Tuning an antibody against mitochondrial Mmf1

The target was the mitochondrial protein Mmf1 from leotiomyceta: MSKARTPIRTQKAPLPPPFLSQGMIAGDLVYCSGQVGVDPNTGKMVEGPIQNRAKQVLQNLGAVLEAGGSSLQDVVKVNIFLADMGDFTAVNEVYSSFFADPKPARTCVAVKTLPLGTDVEIECSGLVTRDNRNSRL

The starting binder was an antibody Fv, numbered sequentially along each chain: VH: EVQLVQSGAEVKKPGSSVKVSCKASGGNFRNSENSWVRQAPGQGLEWMGGIFLLLDSLNYAQKFQGRVTITADESTSTAYMELSSLRSEDTAVYYCARIDWDGYIATVSWGQGTLVTVSS VL: NFMLTQPHSVSESPGKTVTISCTRSSGEIIMNDSYWYQQRPGSAPTTVIYRDKFRPSGVPDRFSGSIDSSSNSASLTISGLKTEDEADYYCQSDDRSTGISVFGGGTKLTVL

This is the structural model for those sequences.
């Protein structure tokens, strides 16, 4: 069994700053960095209601998971960070469309501030279910 | 928008040293990557080294290892590059370049350049 | 250490499209950041593409950057060429594992 950790880098999610990785593979899991609602093609925060940012966040996490041999269907734990708990229902509406049963374990909390002054950040971890290193598309 | 202002042109004798400054207006100095790039007359851009305070990162191109010293003064938002044992082939324009990070967003800036002339 | 190879010169007519290549000799270009700089005679360089594909504020969207992992190369594409685009263009790639960075040799773009 390998005790190595392997960084993930994909252009289908916002490229990481030099002080973090988009995700890390260790053992049977992909550990994703928290994502905010930045469009990976423009590099800019998605505008509009919080649902638009939450959708982009989950798409970004999906891209990182796929690059690591996982998927949103393989997620075991999610952490949601909100600037205002009043947005819980709006974020849940979007969130529910991205996860089938069985639902991942989840934490949702309000925080004082988020990166770039945004209103939602989500991180997750998912099971590696595919051999992705030599057959990735 | 971050502006980078470098110290003025210098004329130096072979064997001496030169220290070029690069002062930033704006940005967070610790969250910035400060690099030094030179361009000899008629030549391309050549990376010399860089410093990133947040990560305690300081790296030099192998060509300049032992002759170049890059430092930073966070209190004045100023980066420095000192090149010692100057030779005539060190005649060049020396640029500072900087990447400022704000979460996932980067802003890239260049200084105006500093001409260093090494002549006997 | 690695090298970045660019063509020495390219030329094309106004209104057309040009692509400038930048091939990395070792290490995966897609695992590192790439940059493109424009330099007019007597002037400091300016950034036209950072982090593979993004344009700084004020850079027209006719400038685009891309990465091709199979050829281990970065490309700068300029569409709708204007005479003001005539300049030297440099690519840069870093090595995240060592903190070292390298510039390509530069490409002179002539707009005829």
């Amino acid at each position: 069994m390998s005790k190595a950790r392997t960084p993930i880098r994909t252009q289908k999610a916002p490229l990481p700053p030099p002080f973090l990785s988009q995700g890390m593979i260790a053992g049977d899991l992909v550990y994703c960095s928290g994502q905010v609602g930045v469009d990976p093609n423009t590099g800019k925060m998605v505008e509009g209601p919080i649902q638009n940012r939450a959708k982009q966040v989950l798409q970004n996490l999906g891209a990182v998971l796929e690059a690591g041999g996982s998927s949103l269907q393989d997620v075991v734990k999610v952490n949601i960070f909100l600037a205002d708990m009043g947005d819980f229902t709006a974020v849940n509406e979007v969130y529910s469309s991205f996860f089938a049963d069985p639902k991942p374990a989840r934490t949702c909390v309000a925080v004082k501030t988020l990166p770039l002054g945004t209103d939602v950040e989500i991180e997750c971890s998912g099971l590696v279910t595919r051999d992705n290193r030599n057959s990735r598309l | 928008e971050v502006q980078l202002v470098q110290s003025g042109a210098e004329v130096k004798k072979p064997g001496s040293s030169v220290k070029v400054s690069c002062k930033a207006s704006g940005g967070n100095f610790r969250n910035s990557e400060n690099s030094w790039v030179r361009q000899a007359p008629g030549q391309g851009l050549e990376w010399m080294g860089g410093i990133f305070l947040l990560l305690d990162s300081l790296n030099y191109a192998q060509k300049f290892q032992g002759r170049v010293t890059i430092t930073a003064d966070e209190s004045t938002s100023t980066a420095y590059m000192e090149l010692s044992s100057l030779r005539s082939e060190d005649t060049a324009v020396y640029y500072c370049a900087r990447i400022d990070w704000d979460g996932y967003i980067a802003t890239v800036s260049w200084g105006q350049g500093t001409l260093v002339t090494v002549s006997s | 250490n690695f090298m970045l190879t660019q063509p020495h010169s390219v030329s094309e007519s106004p209104g057309k499209t040009v692509t400038i290549s930048c091939t990395r000799s070792s290490g995966e270009i897609i695992m590192n950041d790439s940059y493109w700089y424009q330099q007019r005679p007597g002037s400091a360089p300016t950034t036209v593409i950072y982090r593979d594909k993004f344009r700084p504020s004020g850079v027209p969207d006719r400038f685009s950057g891309s990465i091709d992992s199979s050829s281990n190369s970065a490309s700068l594409t300029i569409s709708g060429l204007k005479t003001e685009d005539e300049a030297d263009y440099y690519c840069q790639s870093d090595d995240r594992s060592t903190g070292i960075s390298v510039f390509g040799g530069g490409t002179k773009l002539t707009v005829l």

The site centered on a proline-rich target loop running from Arg9 to Leu20. The heavy chain covered its hydrophobic end and nearby Leu116, while the light chain met Arg9, Gln11, exposed backbone and a second target loop at Pro40 to Gly43. Nothing was measured in a lab: all structures and outcomes here were computed.

The first variant, light-chain R51F, was predicted to bind far more loosely than the start. In CDR-L2, the arginine had hydrogen-bonded to the backbone of target Leu15 and Pro16. Phenylalanine cannot do that, a plausible cause, although the variant could not be placed reliably on the target.

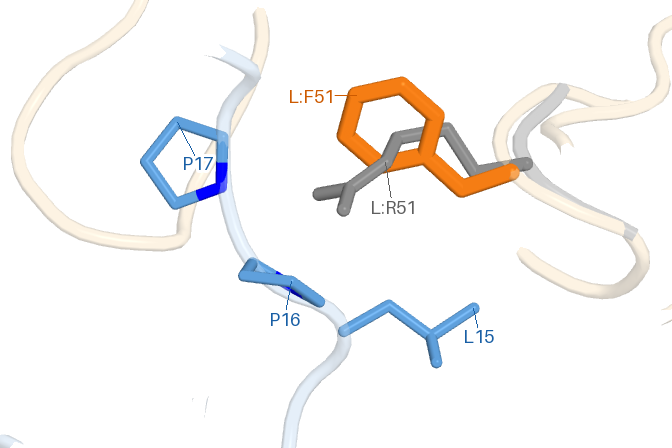
Light-chain R51F beside target Leu15, Pro16 and Pro17, with the old side chain gray, the new one orange and the target blue. Dashes in these pictures mark polar contacts in a single prediction; the text follows the consensus of the predictions, so the two can differ.

The predicted affinity with heavy-chain W101Q and Y104A trailed the start by a wide margin. These CDR-H3 rings had together covered target Pro17 through Leu20, and no dependable binding geometry emerged without them. Lost hydrophobic packing probably mattered, but neither mutation was tested alone.

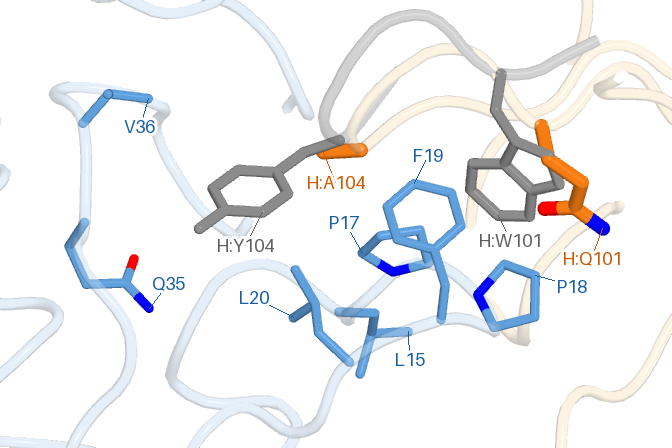
Heavy-chain W101Q and Y104A near target Pro17 through Leu20.

With heavy-chain E33F in place, modelled binding matched the start. The CDR-H1 glutamate had only grazed target Pro18, and phenylalanine found no lasting partner. Heavy-chain Leu54 and Trp101 lost contact with target Phe19 at no evident cost.

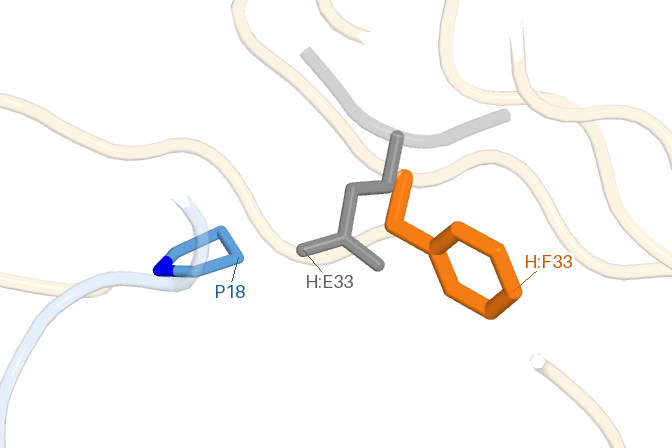
Heavy-chain E33F near target Pro18.

Given light-chain D33E and D52L, the complex was expected to be about as stable as before. Glutamate preserved the salt bridge to target Arg9, while leucine traded a hydrogen bond to target Gln11 for packing against Gln11 and Leu15. Ties were not carried forward, so the start remained the current lead.

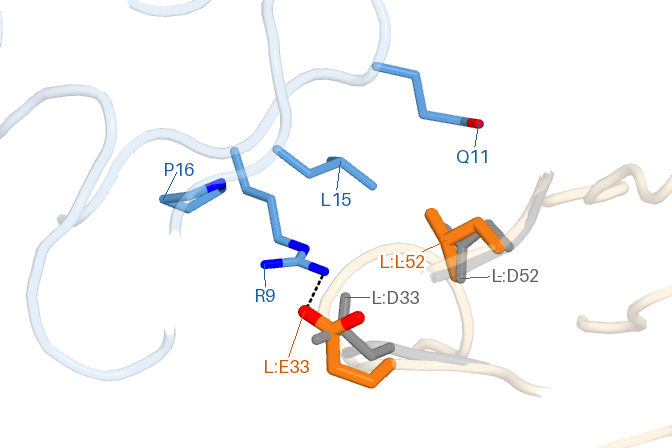
Light-chain D33E and D52L near target Arg9, Gln11 and Leu15.

Light-chain N32D was predicted to bind on par with the current lead. An acid near target Arg9 might have formed a salt bridge, but this CDR-L1 residue merely brushed the arginine before and after.

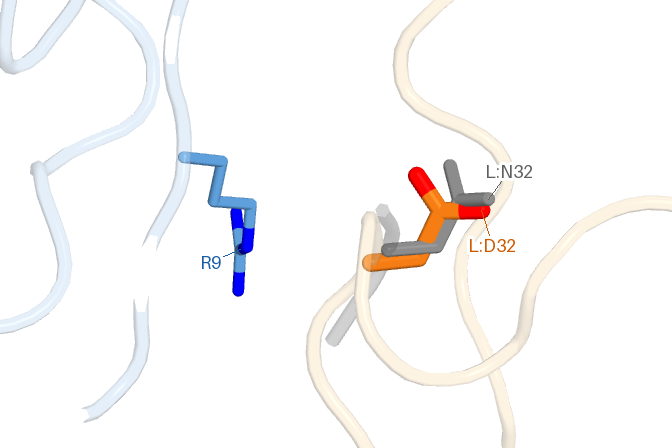
Light-chain N32D beside target Arg9.

The computed affinity with light-chain F54L exceeded that of the current lead, and the mutation was kept. The smaller CDR-L2 side chain still rested on target Thr42 and Gly43 but left Pro40. Light-chain Lys53 switched a hydrogen bond from target Pro40 to Asn41, and light-chain Ile30 gained packing against target Gln11, so the benefit may have come through these neighbors.

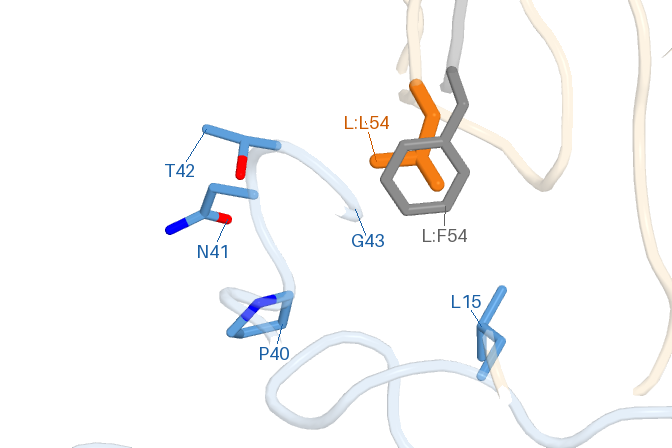
Light-chain F54L near target Leu15 and Pro40 through Gly43.

With heavy-chain I105N and light-chain I30E and N32H, predicted binding matched the current lead. Heavy-chain position 105 gave up packing against target Val38 and Leu116, and light-chain position 30 against target Gln11. New backbone hydrogen bonds from light-chain Met31 and His32 to target Arg9 may have compensated.

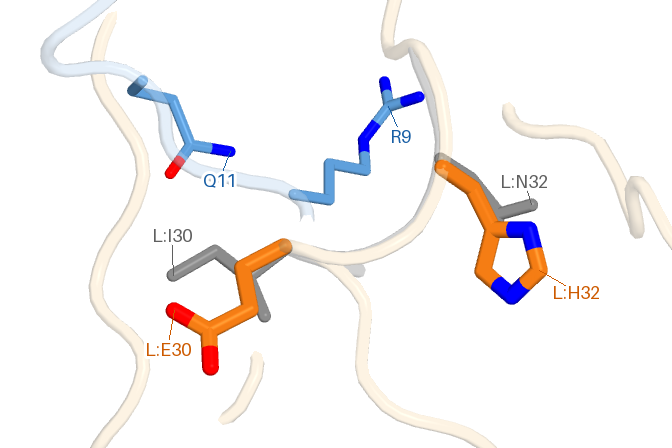
Light-chain I30E and N32H near target Arg9 and Gln11.

Adding heavy-chain G103Y and light-chain I30D made the modelled complex more stable, and this variant became the current lead. The CDR-H3 glycine had scarcely reached target Pro17, whereas tyrosine lay against target Val36, Pro115 and Leu116 and hydrogen-bonded to Glu121. A ring with a polar tip suits such a hydrophobic patch with an acid at its edge. Light-chain Asp30 made weaker contacts with target Arg9 and Gln11 than isoleucine had, so tyrosine seemed the likelier contributor, though no variant separated them.

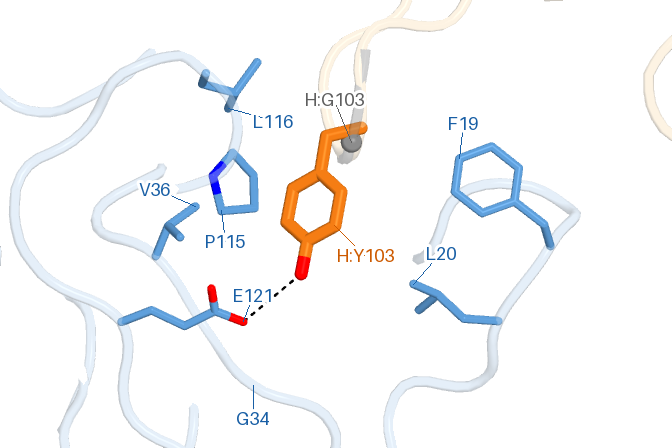
Heavy-chain G103Y among target Val36, Pro115, Leu116 and Glu121.

A variant combining heavy-chain L55V and Y104H with light-chain R96D was predicted to be far looser than the current lead. Heavy-chain Tyr104 had spanned target Pro14 through Pro17 and Leu20 and hydrogen-bonded to Gln35; histidine retained only Pro14 and Pro17. The shorter valine lost target Pro18. Aspartate removed a positive charge near target Arg9 but gained no partner, so any relief was apparently outweighed by lost packing.

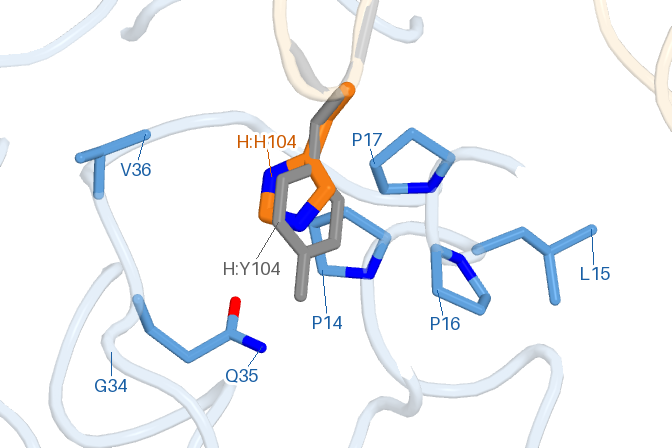
Heavy-chain Y104H near target Pro14 through Pro17 and Gln35.

The predicted affinity with heavy-chain Y104W roughly equaled that of the current lead. Tryptophan kept the loop packing, extended it to target Gln22 and Gln35, and hydrogen-bonded to the Gly34 backbone. Meanwhile, heavy-chain Tyr103 exchanged target Val36 for Leu20. Either large ring seemed sufficient, and tyrosine stayed.

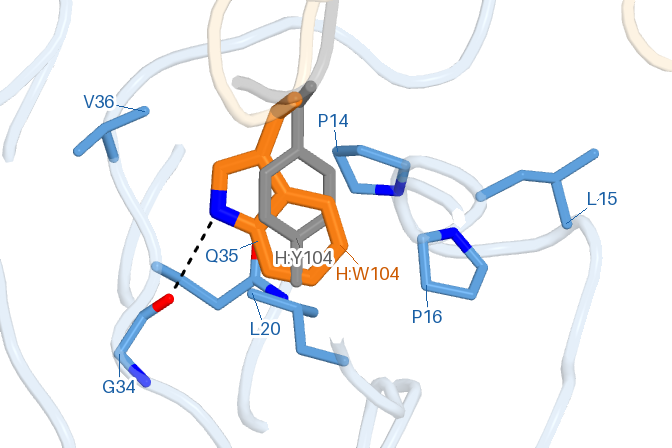
Heavy-chain Y104W near target Pro14, Leu20, Gly34 and Gln35.

With heavy-chain Y103W and light-chain K53G and R96Y, the binder was predicted to underperform the current lead. Tryptophan covered the same hydrophobic patch but lost the hydrogen bond to target Glu121. Glycine erased the lysine's bonds to target Gln11 and Asn41, and the new tyrosine only skimmed target Arg9. The missing polar contacts offered a likely explanation.

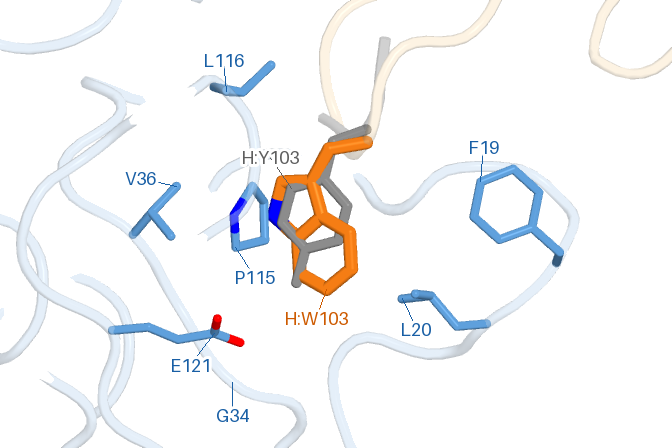
Heavy-chain Y103W among target Val36, Pro115, Leu116 and Glu121.

Given heavy-chain L54F and light-chain R51Y, the complex was expected to be less stable. Phenylalanine met target Phe19 just as leucine had. Tyrosine kept the arginine's hydrogen bond to the target backbone at Pro16 but lost the one at Leu15. Together with R51F, this suggested that arginine's multiple donors served this backbone better than a ring did.

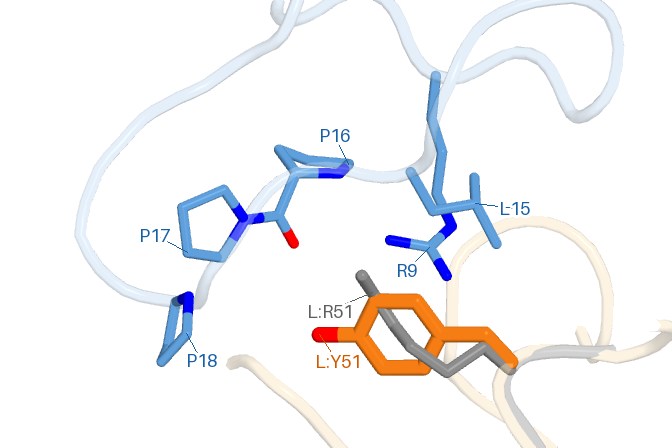
Light-chain R51Y near target Arg9, Leu15 and Pro16.

The variant with heavy-chain L54S and I105N plus light-chain L54Y was predicted to bind more tightly, and became the current lead. Tyrosine held on to target Thr42 and Gly43, added packing against Leu15, and hydrogen-bonded to the backbones of Leu15 and Pro40, bridging the two loops. Light-chain Lys53 also gained bonds to target Gln11 and Pro40.

On the heavy chain, serine let go of target Phe19, while asparagine stayed against target Leu116. Hydrogen bonds from heavy-chain Tyr104 to target Gln35 and light-chain Arg51 to target Pro16 disappeared. The bridge plausibly outweighed these losses, although its contribution was not isolated.

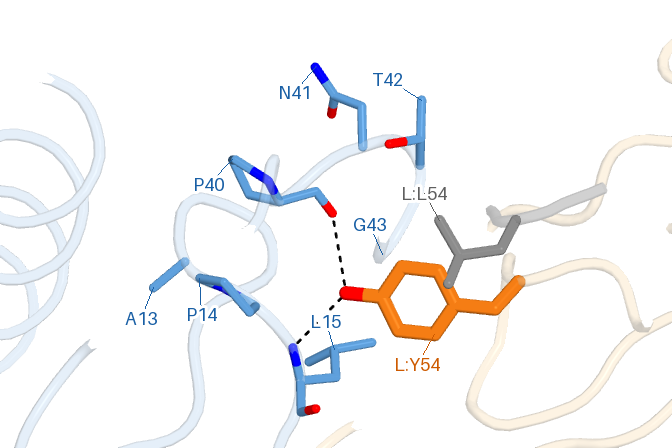
Light-chain L54Y near target Leu15, Pro40, Thr42 and Gly43.

The computed affinity with light-chain E28L and N32H was level with the current lead. Histidine preserved a backbone hydrogen bond to target Arg9, while leucine forfeited a salt bridge to target Arg136. The contacts did not explain why that loss was tolerated.

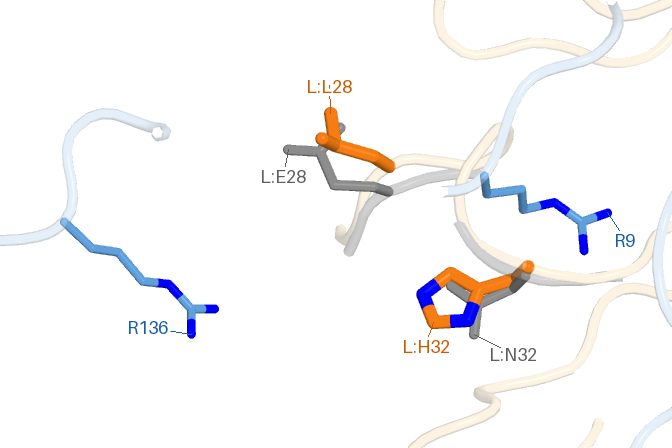
Light-chain E28L and N32H near target Arg9 and Arg136.

With light-chain D30K, N32H and D52S in place, predicted binding fell below the current lead. Light-chain Asp52 had formed a salt bridge with target Arg9, hydrogen-bonded to Gln11 and touched Leu15; serine did none of this. Histidine lost the backbone bond to target Arg9. Lysine made backbone bonds to target Arg9 and Gln11, but replacing two acids probably left the surface less suited to that arginine.

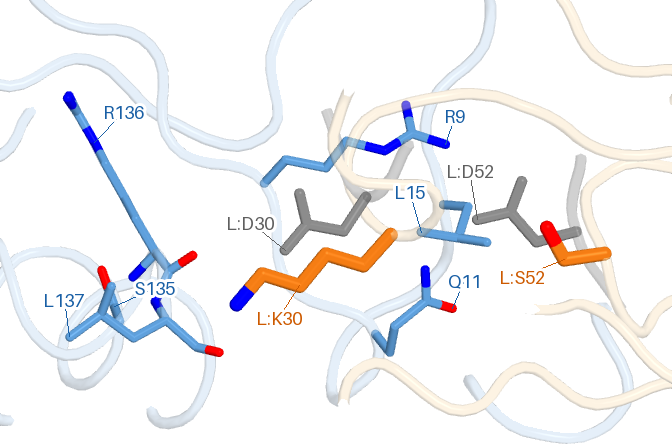
Light-chain D30K and D52S near target Arg9, Gln11, Leu15 and Arg136.

The best design overall carried heavy-chain L54S, G103Y and I105N with light-chain I30D and F54Y, the latter reached by way of leucine. It was predicted to bind far better than the start, with a confidently modelled interface.

Its sequence was: VH: EVQLVQSGAEVKKPGSSVKVSCKASGGNFRNSENSWVRQAPGQGLEWMGGIFLSLDSLNYAQKFQGRVTITADESTSTAYMELSSLRSEDTAVYYCARIDWDYYNATVSWGQGTLVTVSS VL: NFMLTQPHSVSESPGKTVTISCTRSSGEIDMNDSYWYQQRPGSAPTTVIYRDKYRPSGVPDRFSGSIDSSSNSASLTISGLKTEDEADYYCQSDDRSTGISVFGGGTKLTVL

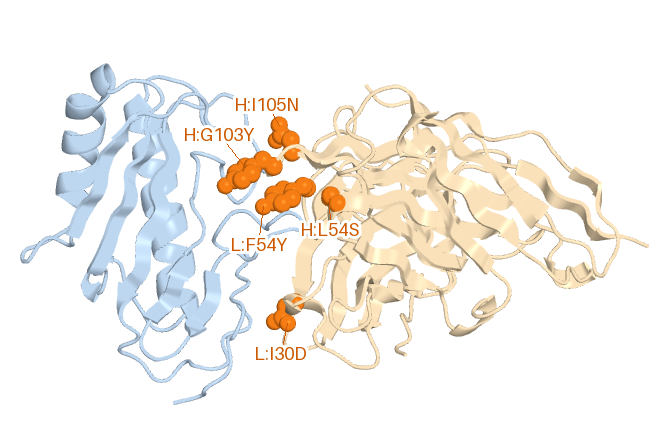
The whole final complex, with the target pale blue, the binder pale orange and side chains that differ from the start as orange spheres.

Against this target, the predictions favored large aromatics in CDR-H3: heavy-chain Trp101 and either tyrosine or tryptophan at 104 over the proline-rich loop, supported by heavy-chain Phe52 and Leu55. They also favored heavy-chain Tyr103 against target Pro115 and Leu116, where its hydroxyl could reach Glu121 or, in the final design, the Gly34 backbone.

On the light chain, they favored hydrogen-bond donors facing the target backbone, namely Arg51, Lys53 and Tyr54, plus acids at 33 and 52 near target Arg9, though leucine at 52 was tolerated in one pairing. Light-chain positions 28 and 32 and heavy-chain position 33 looked more forgiving. The changes to avoid, mostly inferred from combined mutations, were shrinking the CDR-H3 rings, replacing light-chain Arg51 with an aromatic, and cutting light-chain positions 52 or 53 down to residues that no longer reached the target.